Mutating a nanobody against a Rhodobacterales VOC family protein

The target is a VOC family protein from Rhodobacterales, or possibly one domain of it: MSEAMLEHVNVTVKDPDATAEMLNQLFGWHVRWRGDAKYQGTTLHVGGADSYIAVYSSGGNDPVNFDRYKTPGSMNHIGVVVEDLDAVEAKVKALGFTPHNHGDYEPGKRFYFDDADGIEIEVISYV

The starting binder is a nanobody, numbered sequentially rather than by an antibody scheme: QVQLQESGGGLVQAGGSLRLSCAASGNNFSDIAMGWYRQAPGKEREFVAAISWDGITLYADSVKGRFTISRDNAKNTVYLQMNSLKPEDTAVYYCASLPRYYWGQGTQVTVSS

In silico complex, binder last:
Amino acid sequence: MSEAMLEHVNVTVKDPDATAEMLNQLFGWHVRWRGDAKYQGTTLHVGGADSYIAVYSSGGNDPVNFDRYKTPGSMNHIGVVVEDLDAVEAKVKALGFTPHNHGDYEPGKRFYFDDADGIEIEVISYV
Amino acid sequence: QVQLQESGGGLVQAGGSLRLSCAASGNNFSDIAMGWYRQAPGKEREFVAAISWDGITLYADSVKGRFTISRDNAKNTVYLQMNSLKPEDTAVYYCASLPRYYWGQGTQVTVSS
């Protein structure tokens, strides 16, 4: 019996190219595909070999109007496993983001940051 | 909200040095990260270097050890010192504020062999 794999999640952002650049610098991911999307929008698939984030924009700029910790159905965060947590944290800071909520509990170490659109990203290392 | 103006580009022989400057106007320069990117003809814009508001730096592998990014918050200016220049460093160099990309107009660097 083979189990299914999580292939992608889809996020709405203001500037898909800026998001793709961040993901490339932090995680080494690349734009795998680009195309037209709903509501005259654009979607990029940004990832590695086996998984990706679909990064969508319709040109909209409405502010976030919910608390993701208290709003059922919202995306809480995206988790990314990396080899060298300190190296990625330095990149996060250099690119203008603010790491927070550092944790060191089984099975590994982690920190979080919010991207330019308020998407929370957890960066984790098990080594 | 921030406006950026690059300067210091020009023609230089391989092995030479240049120092690029990026003057920022607008509020809160000392609160933002800054970066340098470059674009050669027919190629995608690529990352060169970044510096956080408090001095943490990041470099592309192709420039590590040769280029140094720095900032002077009192002068609202970020710098890129480029040493040991190679013909493949030829590009228009752009300054950017981070993490929201507001771009300058660019300054041409040409490295002749």
């Amino acid at each position: 019996m083979s189990e299914a794999m999580l292939e992608h999640v889809n996020v709405t952002v203001k500037d898909p190219d800026a998001t793709a650049e961040m993901l490339n610098q932090l995680f080494g991911w690349h734009v795998r595909w680009r195309g037209d999307a709903k509501y005259q929008g654009t979607t990029l698939h940004v990832g590695g070999a086996d998984s990706y984030i679909a990064v969508y924009s319709s040109g909209g700029n409405d502010p976030v109007n919910f608390d993701r910790y208290k709003t059922p159905g919202s995306m809480n965060h995206i988790g990314v496993v990396v080899e060298d947590l300190d190296a990625v944290e330095a990149k996060v800071k250099a690119l203008g983001f603010t790491p927070h909520n550092h944790g060191d509990y089984e099975p590994g170490k982690r920190f979080y940051f919010d991207d330019a659109d308020g998407i929370e990203i957890e960066v984790i290392s098990y080594v | 909200q921030v406006q950026l103006q690059e300067s210091g580009g020009g023609l230089v022989q391989a092995g030479g040095s240049l120092r690029l400057s990026c003057a920022a106007s607008g509020n809160n320069f000392s609160d933002i990260a800054m970066g340098w990117y470059r674009q050669a003809p027919g190629k995608e814009r690529e990352f060169v270097a970044a510096i956080s508001w408090d001095g943490i730096t990041l470099y592309a592998d192709s420039v590590k050890g040769r280029f140094t990014i720095s900032r002077d918050n009192a002068k609202n200016t970020v710098y890129l010192q480029m040493n040991s220049l190679k013909p493949e460093d030829t590009a228009v160099y752009y300054c950017a504020s981070l993490p929201r990309y507001y771009w300058g107009q660019g300054t041409q660097v040409t490295v002749s062999s």

The site has two helical parts, one carrying target A18, E21 and Q25, the other A90, K91, K93, A94 and L95, with loop residues G96, F97 and A116 alongside. The nanobody meets the first with framework Y37 and F47 and CDR3 Y101. It covers the second with CDR2 I56 and L58 and CDR3 L98, while its P99 and R100 reach the loops. All structures and outcomes here are model predictions, untested by experiment.

Trial 1. A33I and L98N change a CDR1 alanine that grazes target A94, L95 and G96, and a leucine resting on target L95. In predicted binding, the advantage goes to the working design by a wide margin. The variant finds no reliable pose. Crowding at 33 or the loss of a hydrophobic contact at 98 could each be responsible.

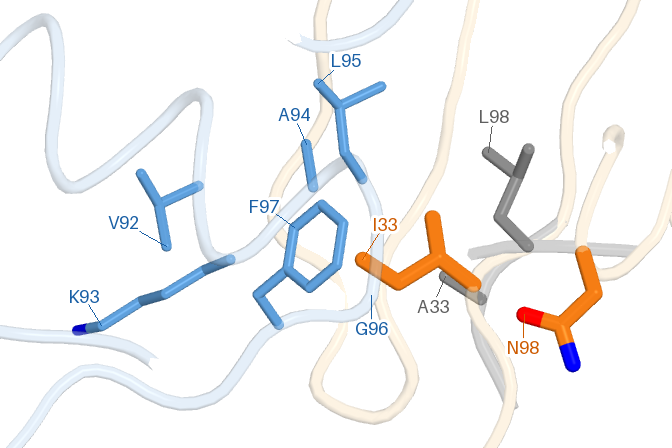
A33I and L98N overlaid on the earlier pose near target V92 to F97, with old side chains gray, new ones orange and target residues blue. The close-ups each come from a single predicted structure, whose polar contacts are dashed; the text goes by what most predictions agree on, which may be fewer bonds.

Trial 2. A33P alters the same alanine, and S52G strips a CDR2 serine lightly touching target K93 and A94. This variant is predicted to bind less tightly than the working design. P33 sits against target A94 and G96, and G52 just reaches A94. Binder I56 and L58 also pick up A94, but I56 loses target K93. Both mutations change backbone flexibility, which may matter more than the added contacts.

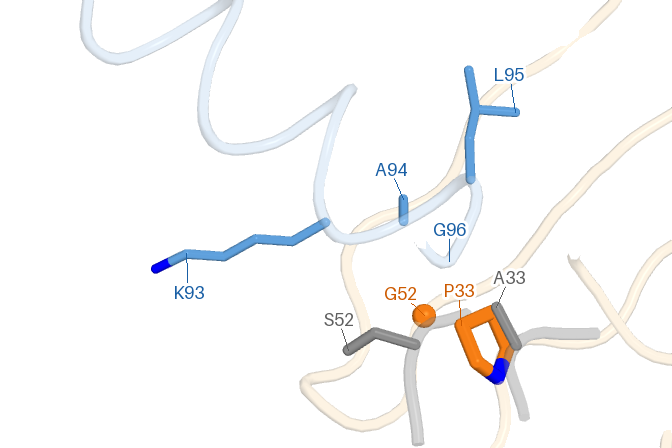
A33P and S52G beside target K93, A94, L95 and G96.

Trial 3. A50Y puts an aromatic ring in place of a CDR2 alanine that skims target A94 and L95. Predicted affinity falls steeply, and no convincing complex forms. The light contact probably reflects a helix lying close to the binder, with little room for a ring between them.

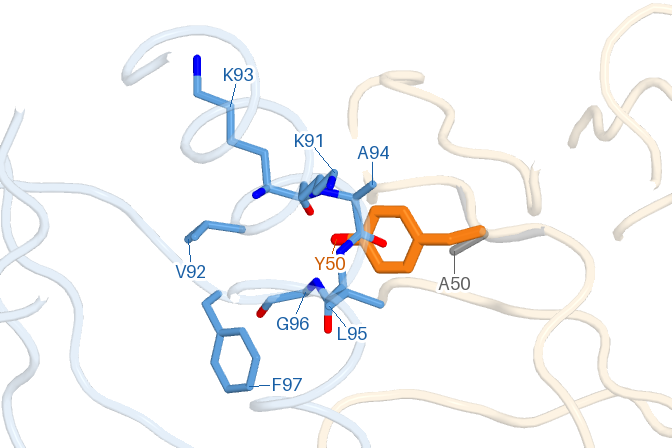
A50Y overlaid on the earlier pose, facing target K91 to F97.

Trial 4. L58Y replaces the leucine lying against target K91 and L95. With it, the binder is expected to rank far below the working design. The model cannot place it with confidence. Leucine suits the aliphatic stem of a lysine and a neighbouring leucine, and a longer, rigid ring presumably fits them poorly.

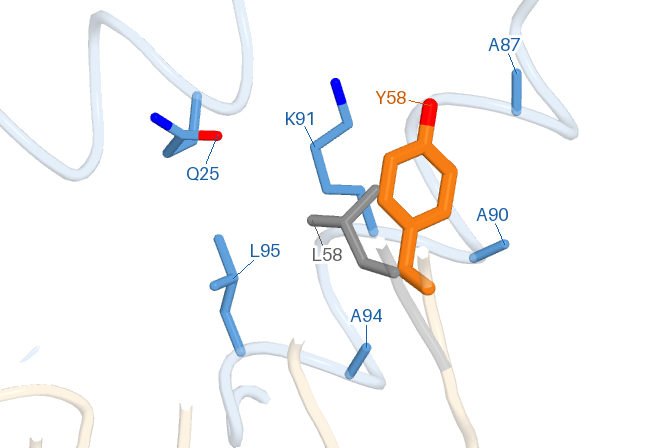
L58Y with target Q25, A87, A90, K91, A94 and L95.

Trial 5. S52Y and L98F bring rings to the serine beside target K93 and A94 and the leucine on target L95. The predicted comparison strongly favors the working design. No dependable pose emerges, and either ring might be holding the binder off the helix.

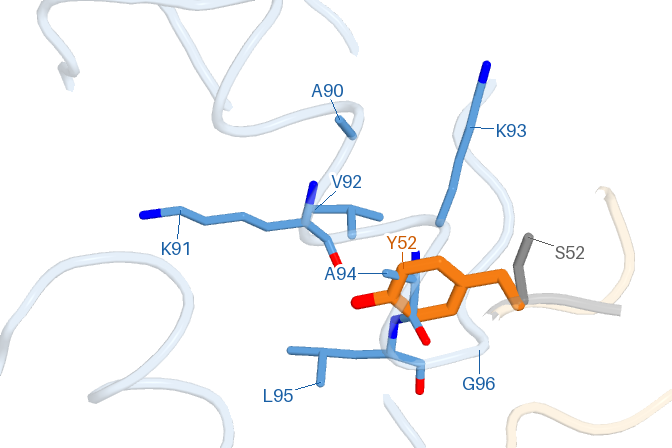
S52Y overlaid on the earlier pose, next to target A90 to G96.

Trial 6. A50G and L58V shrink the residues that meet target A94 and L95, and K91 and L95, respectively. The variant is expected to bind more weakly than the working design. G50 retains a slight touch on target A94, V58 contacts K91, A94 and L95, and binder I56 loses target K93. Smaller residues still allow docking, but perhaps fill the space less well.

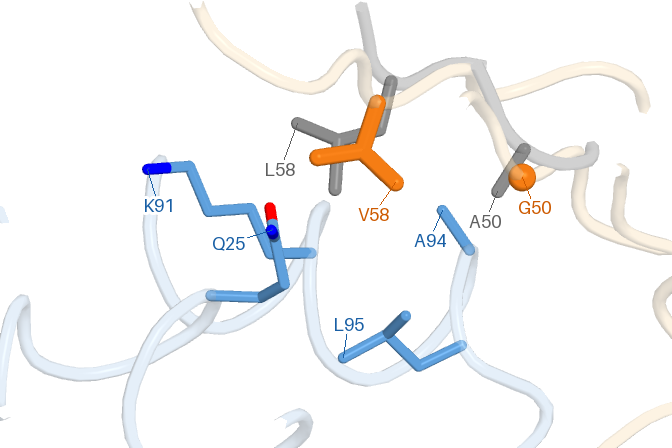
L58V and A50G near target Q25, K91, A94 and L95.

Trial 7. S52F enlarges the serine by target K93 and A94. R100M removes an arginine that hydrogen-bonds to the backbone of target A116 and lies near the like charge of target K14. Computed affinity drops sharply, with no trustworthy pose. This is another bulky residue at 52, so crowding is plausible, though the methionine's effect cannot be separated.

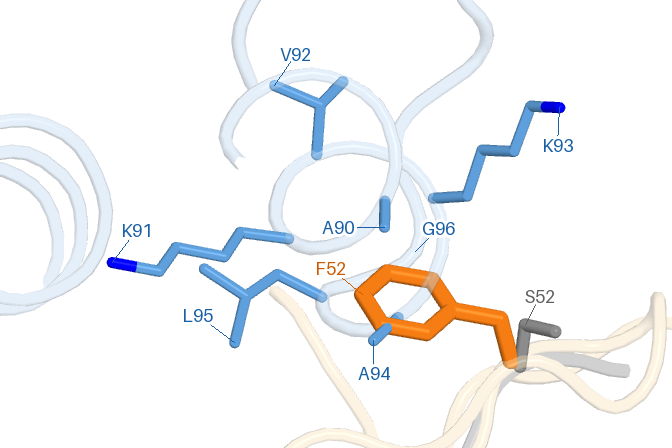
S52F overlaid on the earlier pose, next to target A90 to G96.

Trial 8. T57L changes a threonine that only brushes target A94, and L58F the leucine on target K91 and L95. The pair puts the binder well below the working design in predicted binding. Its placement is uncertain. The result resembles L58Y, which casts suspicion on the ring without clearing T57L.

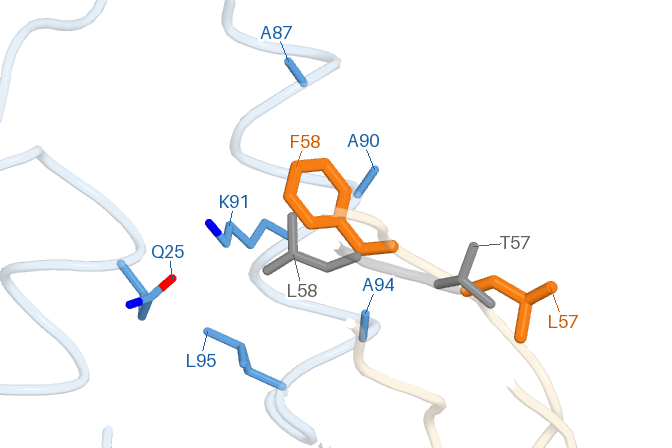
L58F and T57L with target A87, A90, K91, A94 and L95.

Trial 9. A33F enlarges the alanine over target A94 to G96, and Y101F takes the hydroxyl off the tyrosine resting on target A18. The working design holds a large predicted advantage, and the variant has no settled pose. A ring at 33 may collide with the end of the helix, although Y101F could contribute.

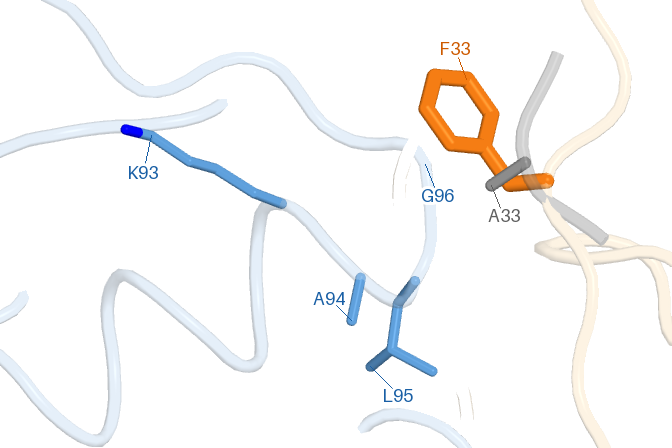
A33F beside target K93, A94, L95 and G96.

Trial 10. R100D reverses the charge of the arginine that sits near target K14 and bonds to the A116 backbone. Taken alone, it is predicted to tighten binding, and the variant becomes the working design. D100 makes no persistent contact with the target. The likely gain is electrostatic: relieving repulsion from K14 appears to be worth more than the lost hydrogen bond.

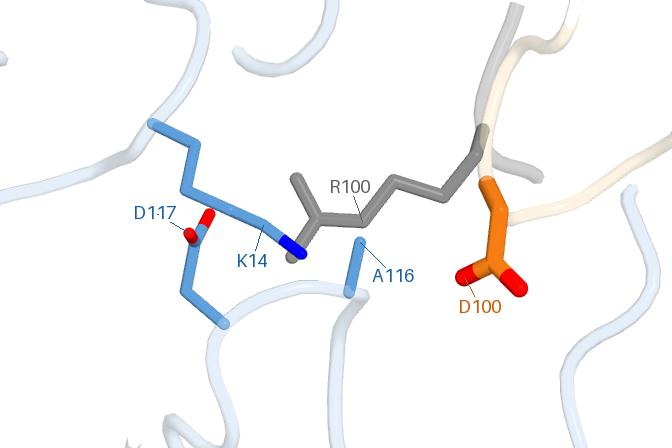
R100D with target K14, A116 and D117.

Trial 11. A50W places the largest side chain where alanine skims target A94 and L95. Predicted affinity declines heavily, and no credible pose is found. Together with A50Y, this argues that the gap cannot take an aromatic residue.

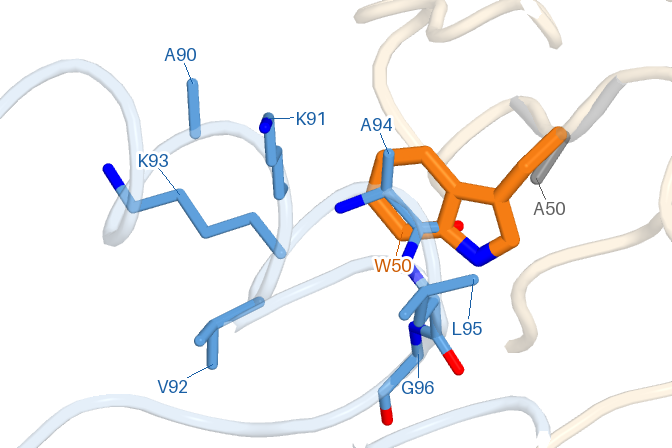
A50W overlaid on the earlier pose, facing target A90 to G96.

Trial 12. Y101F, now on its own, changes the tyrosine on target A18. The binder is expected to rank below the working design. The pose shifts, with F101 touching target A18, E21, M22, Q25 and L95. Meanwhile binder I56 loses target A90, L58 loses L95, and P99 loses G96. The more hydrophobic ring seems to gain its contacts at the expense of the grip on the other helix.

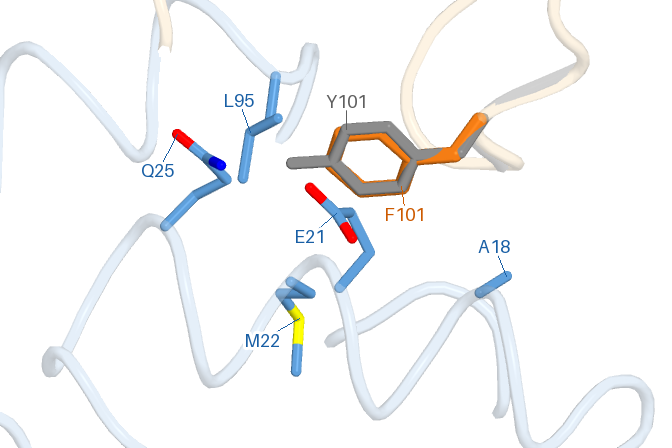
Y101F with target A18, E21, M22, Q25 and L95, the old binder overlaid on the new pose.

Trial 13. L98M swaps the leucine on target L95 for an unbranched hydrophobic residue. The prediction favors the working design. M98 still contacts L95, so the contacts do not explain the decline; methionine's greater flexibility is one possibility.

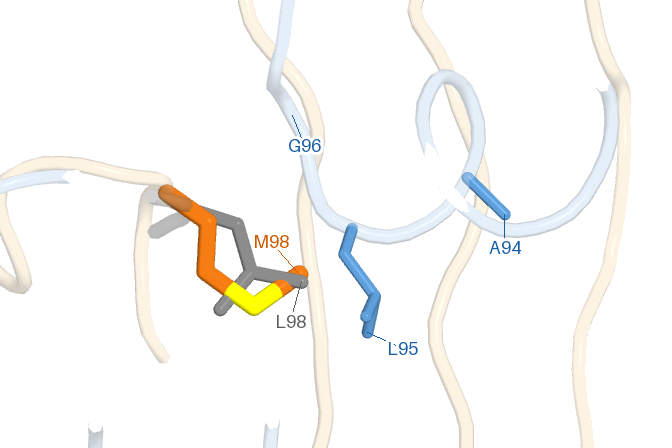
L98M beside target A94, L95 and G96.

Trial 14. S52I puts a branched hydrophobic residue at the serine near target K93 and A94. By itself, it is predicted to weaken binding greatly, and the variant does not dock reliably. Tyrosine and phenylalanine fared similarly in paired mutations, and this isolated change supports the idea that 52 has little spare room.

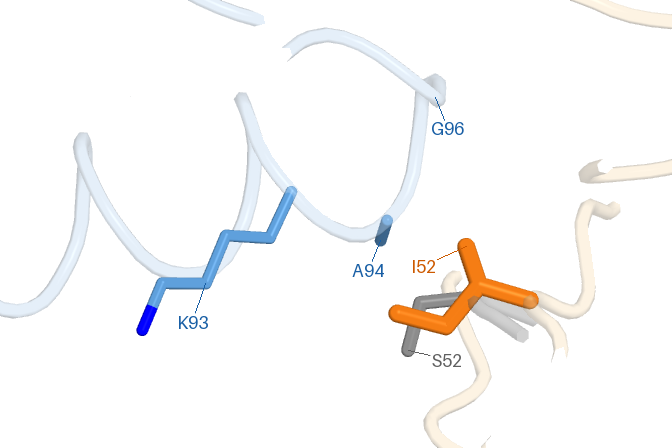
S52I beside target K93, A94 and G96.

Trial 15. A50S adds a hydroxyl next to target A94 and L95, while L58F again replaces the leucine on K91 and L95. Modelled affinity shows a large decline, with no well-defined pose. Every aromatic tried at 58 has ended this way, so we learn little about serine at 50.

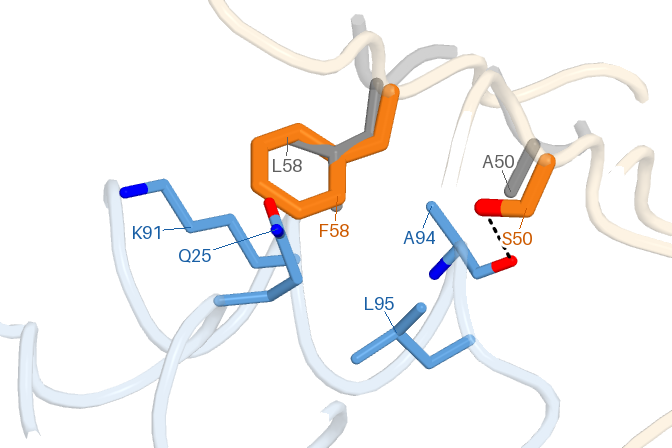
L58F and A50S near target Q25, K91, A94 and L95.

Trial 16. T57W enlarges the threonine brushing target A94, and P99L replaces the proline that lies on target G96 and F97. The binder is predicted to rank far beneath the working design, and its pose is unresolved. Proline may hold CDR3 in shape against the target loop, but the tryptophan could equally be at fault.

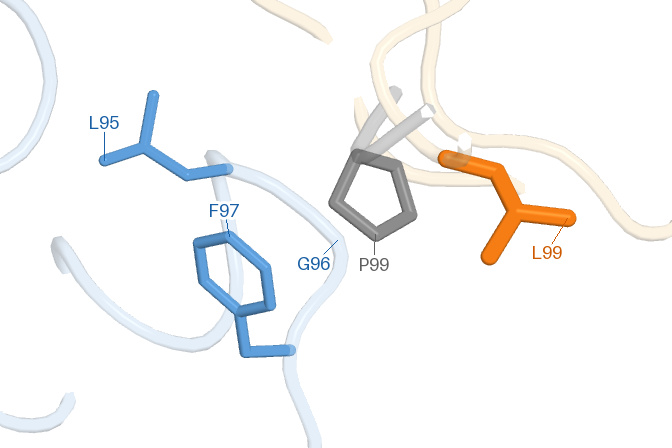
P99L with target L95, G96 and F97.

Trial 17. W53S removes a CDR2 tryptophan with no lasting target contact, and Y101K replaces the tyrosine on target A18. The predicted advantage goes to the variant, which becomes the working design. K101 forms a salt bridge with target E21, binder Y37 gains a hydrogen bond to the same glutamate, and binder S52 settles against target K93. S53 stays out of contact. Charge pairing is an attractive explanation, though W53S may help by letting CDR2 sit differently.

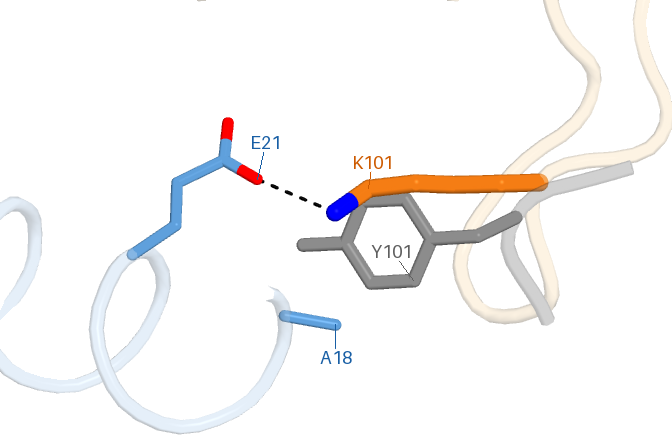
Y101K with target A18 and E21.

Trial 18. D100E lengthens an aspartate that now grazes target A116, and K101Y restores tyrosine in place of the lysine paired with target E21. The variant is expected to bind less tightly than the working design. E100 forms a salt bridge with target K14 and Y101 returns to target A18, but the E21 salt bridge, the Y37 hydrogen bond and the S52 contact with K93 all disappear. S53 is still present, which suggests that those interactions depend on K101 and that the new bridge does not compensate for them.

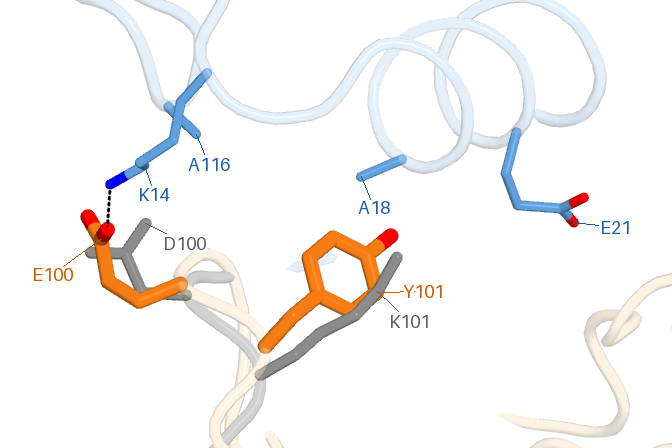
K101Y and D100E with target K14, A18, E21 and A116.

The best design is that of trial 17, carrying W53S, R100D and Y101K: QVQLQESGGGLVQAGGSLRLSCAASGNNFSDIAMGWYRQAPGKEREFVAAISSDGITLYADSVKGRFTISRDNAKNTVYLQMNSLKPEDTAVYYCASLPDKYWGQGTQVTVSS

It is predicted to bind far better than the starting nanobody, although confidence in its interface is only moderate.

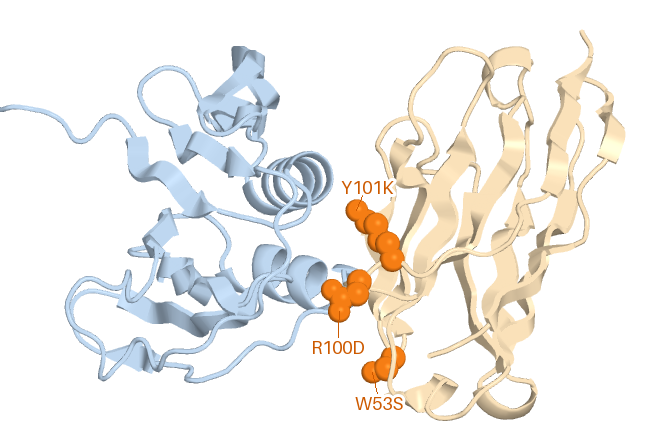
The whole final complex, with the target pale blue, the binder pale orange and the side chains that differ from the start as orange spheres.

The predictions favor a binder that fits closely over target A90 to F97 and complements the charges nearby. Binder I56 covers target A90 and K93, L58 covers K91 and L95, L98 meets L95, and P99 lies on G96 and F97. Leucine is preferred at 58 and 98 over everything tried there. Positions 50 and 52, facing target A94 and K93, are best left as alanine and serine, and probably 33 as alanine, although it was never changed alone. Framework F47, never varied, contacts target E21, Q25 and L95.

The predicted gains come with changes of charge in CDR3: aspartate rather than arginine at 100, near target K14, and lysine at 101 to pair with target E21, supported by binder Y37. The changes to avoid are bulk at 50 and 52, aromatic rings at 58, a positive charge near K14, and added contacts that cost the binder its seat on the helix carrying L95.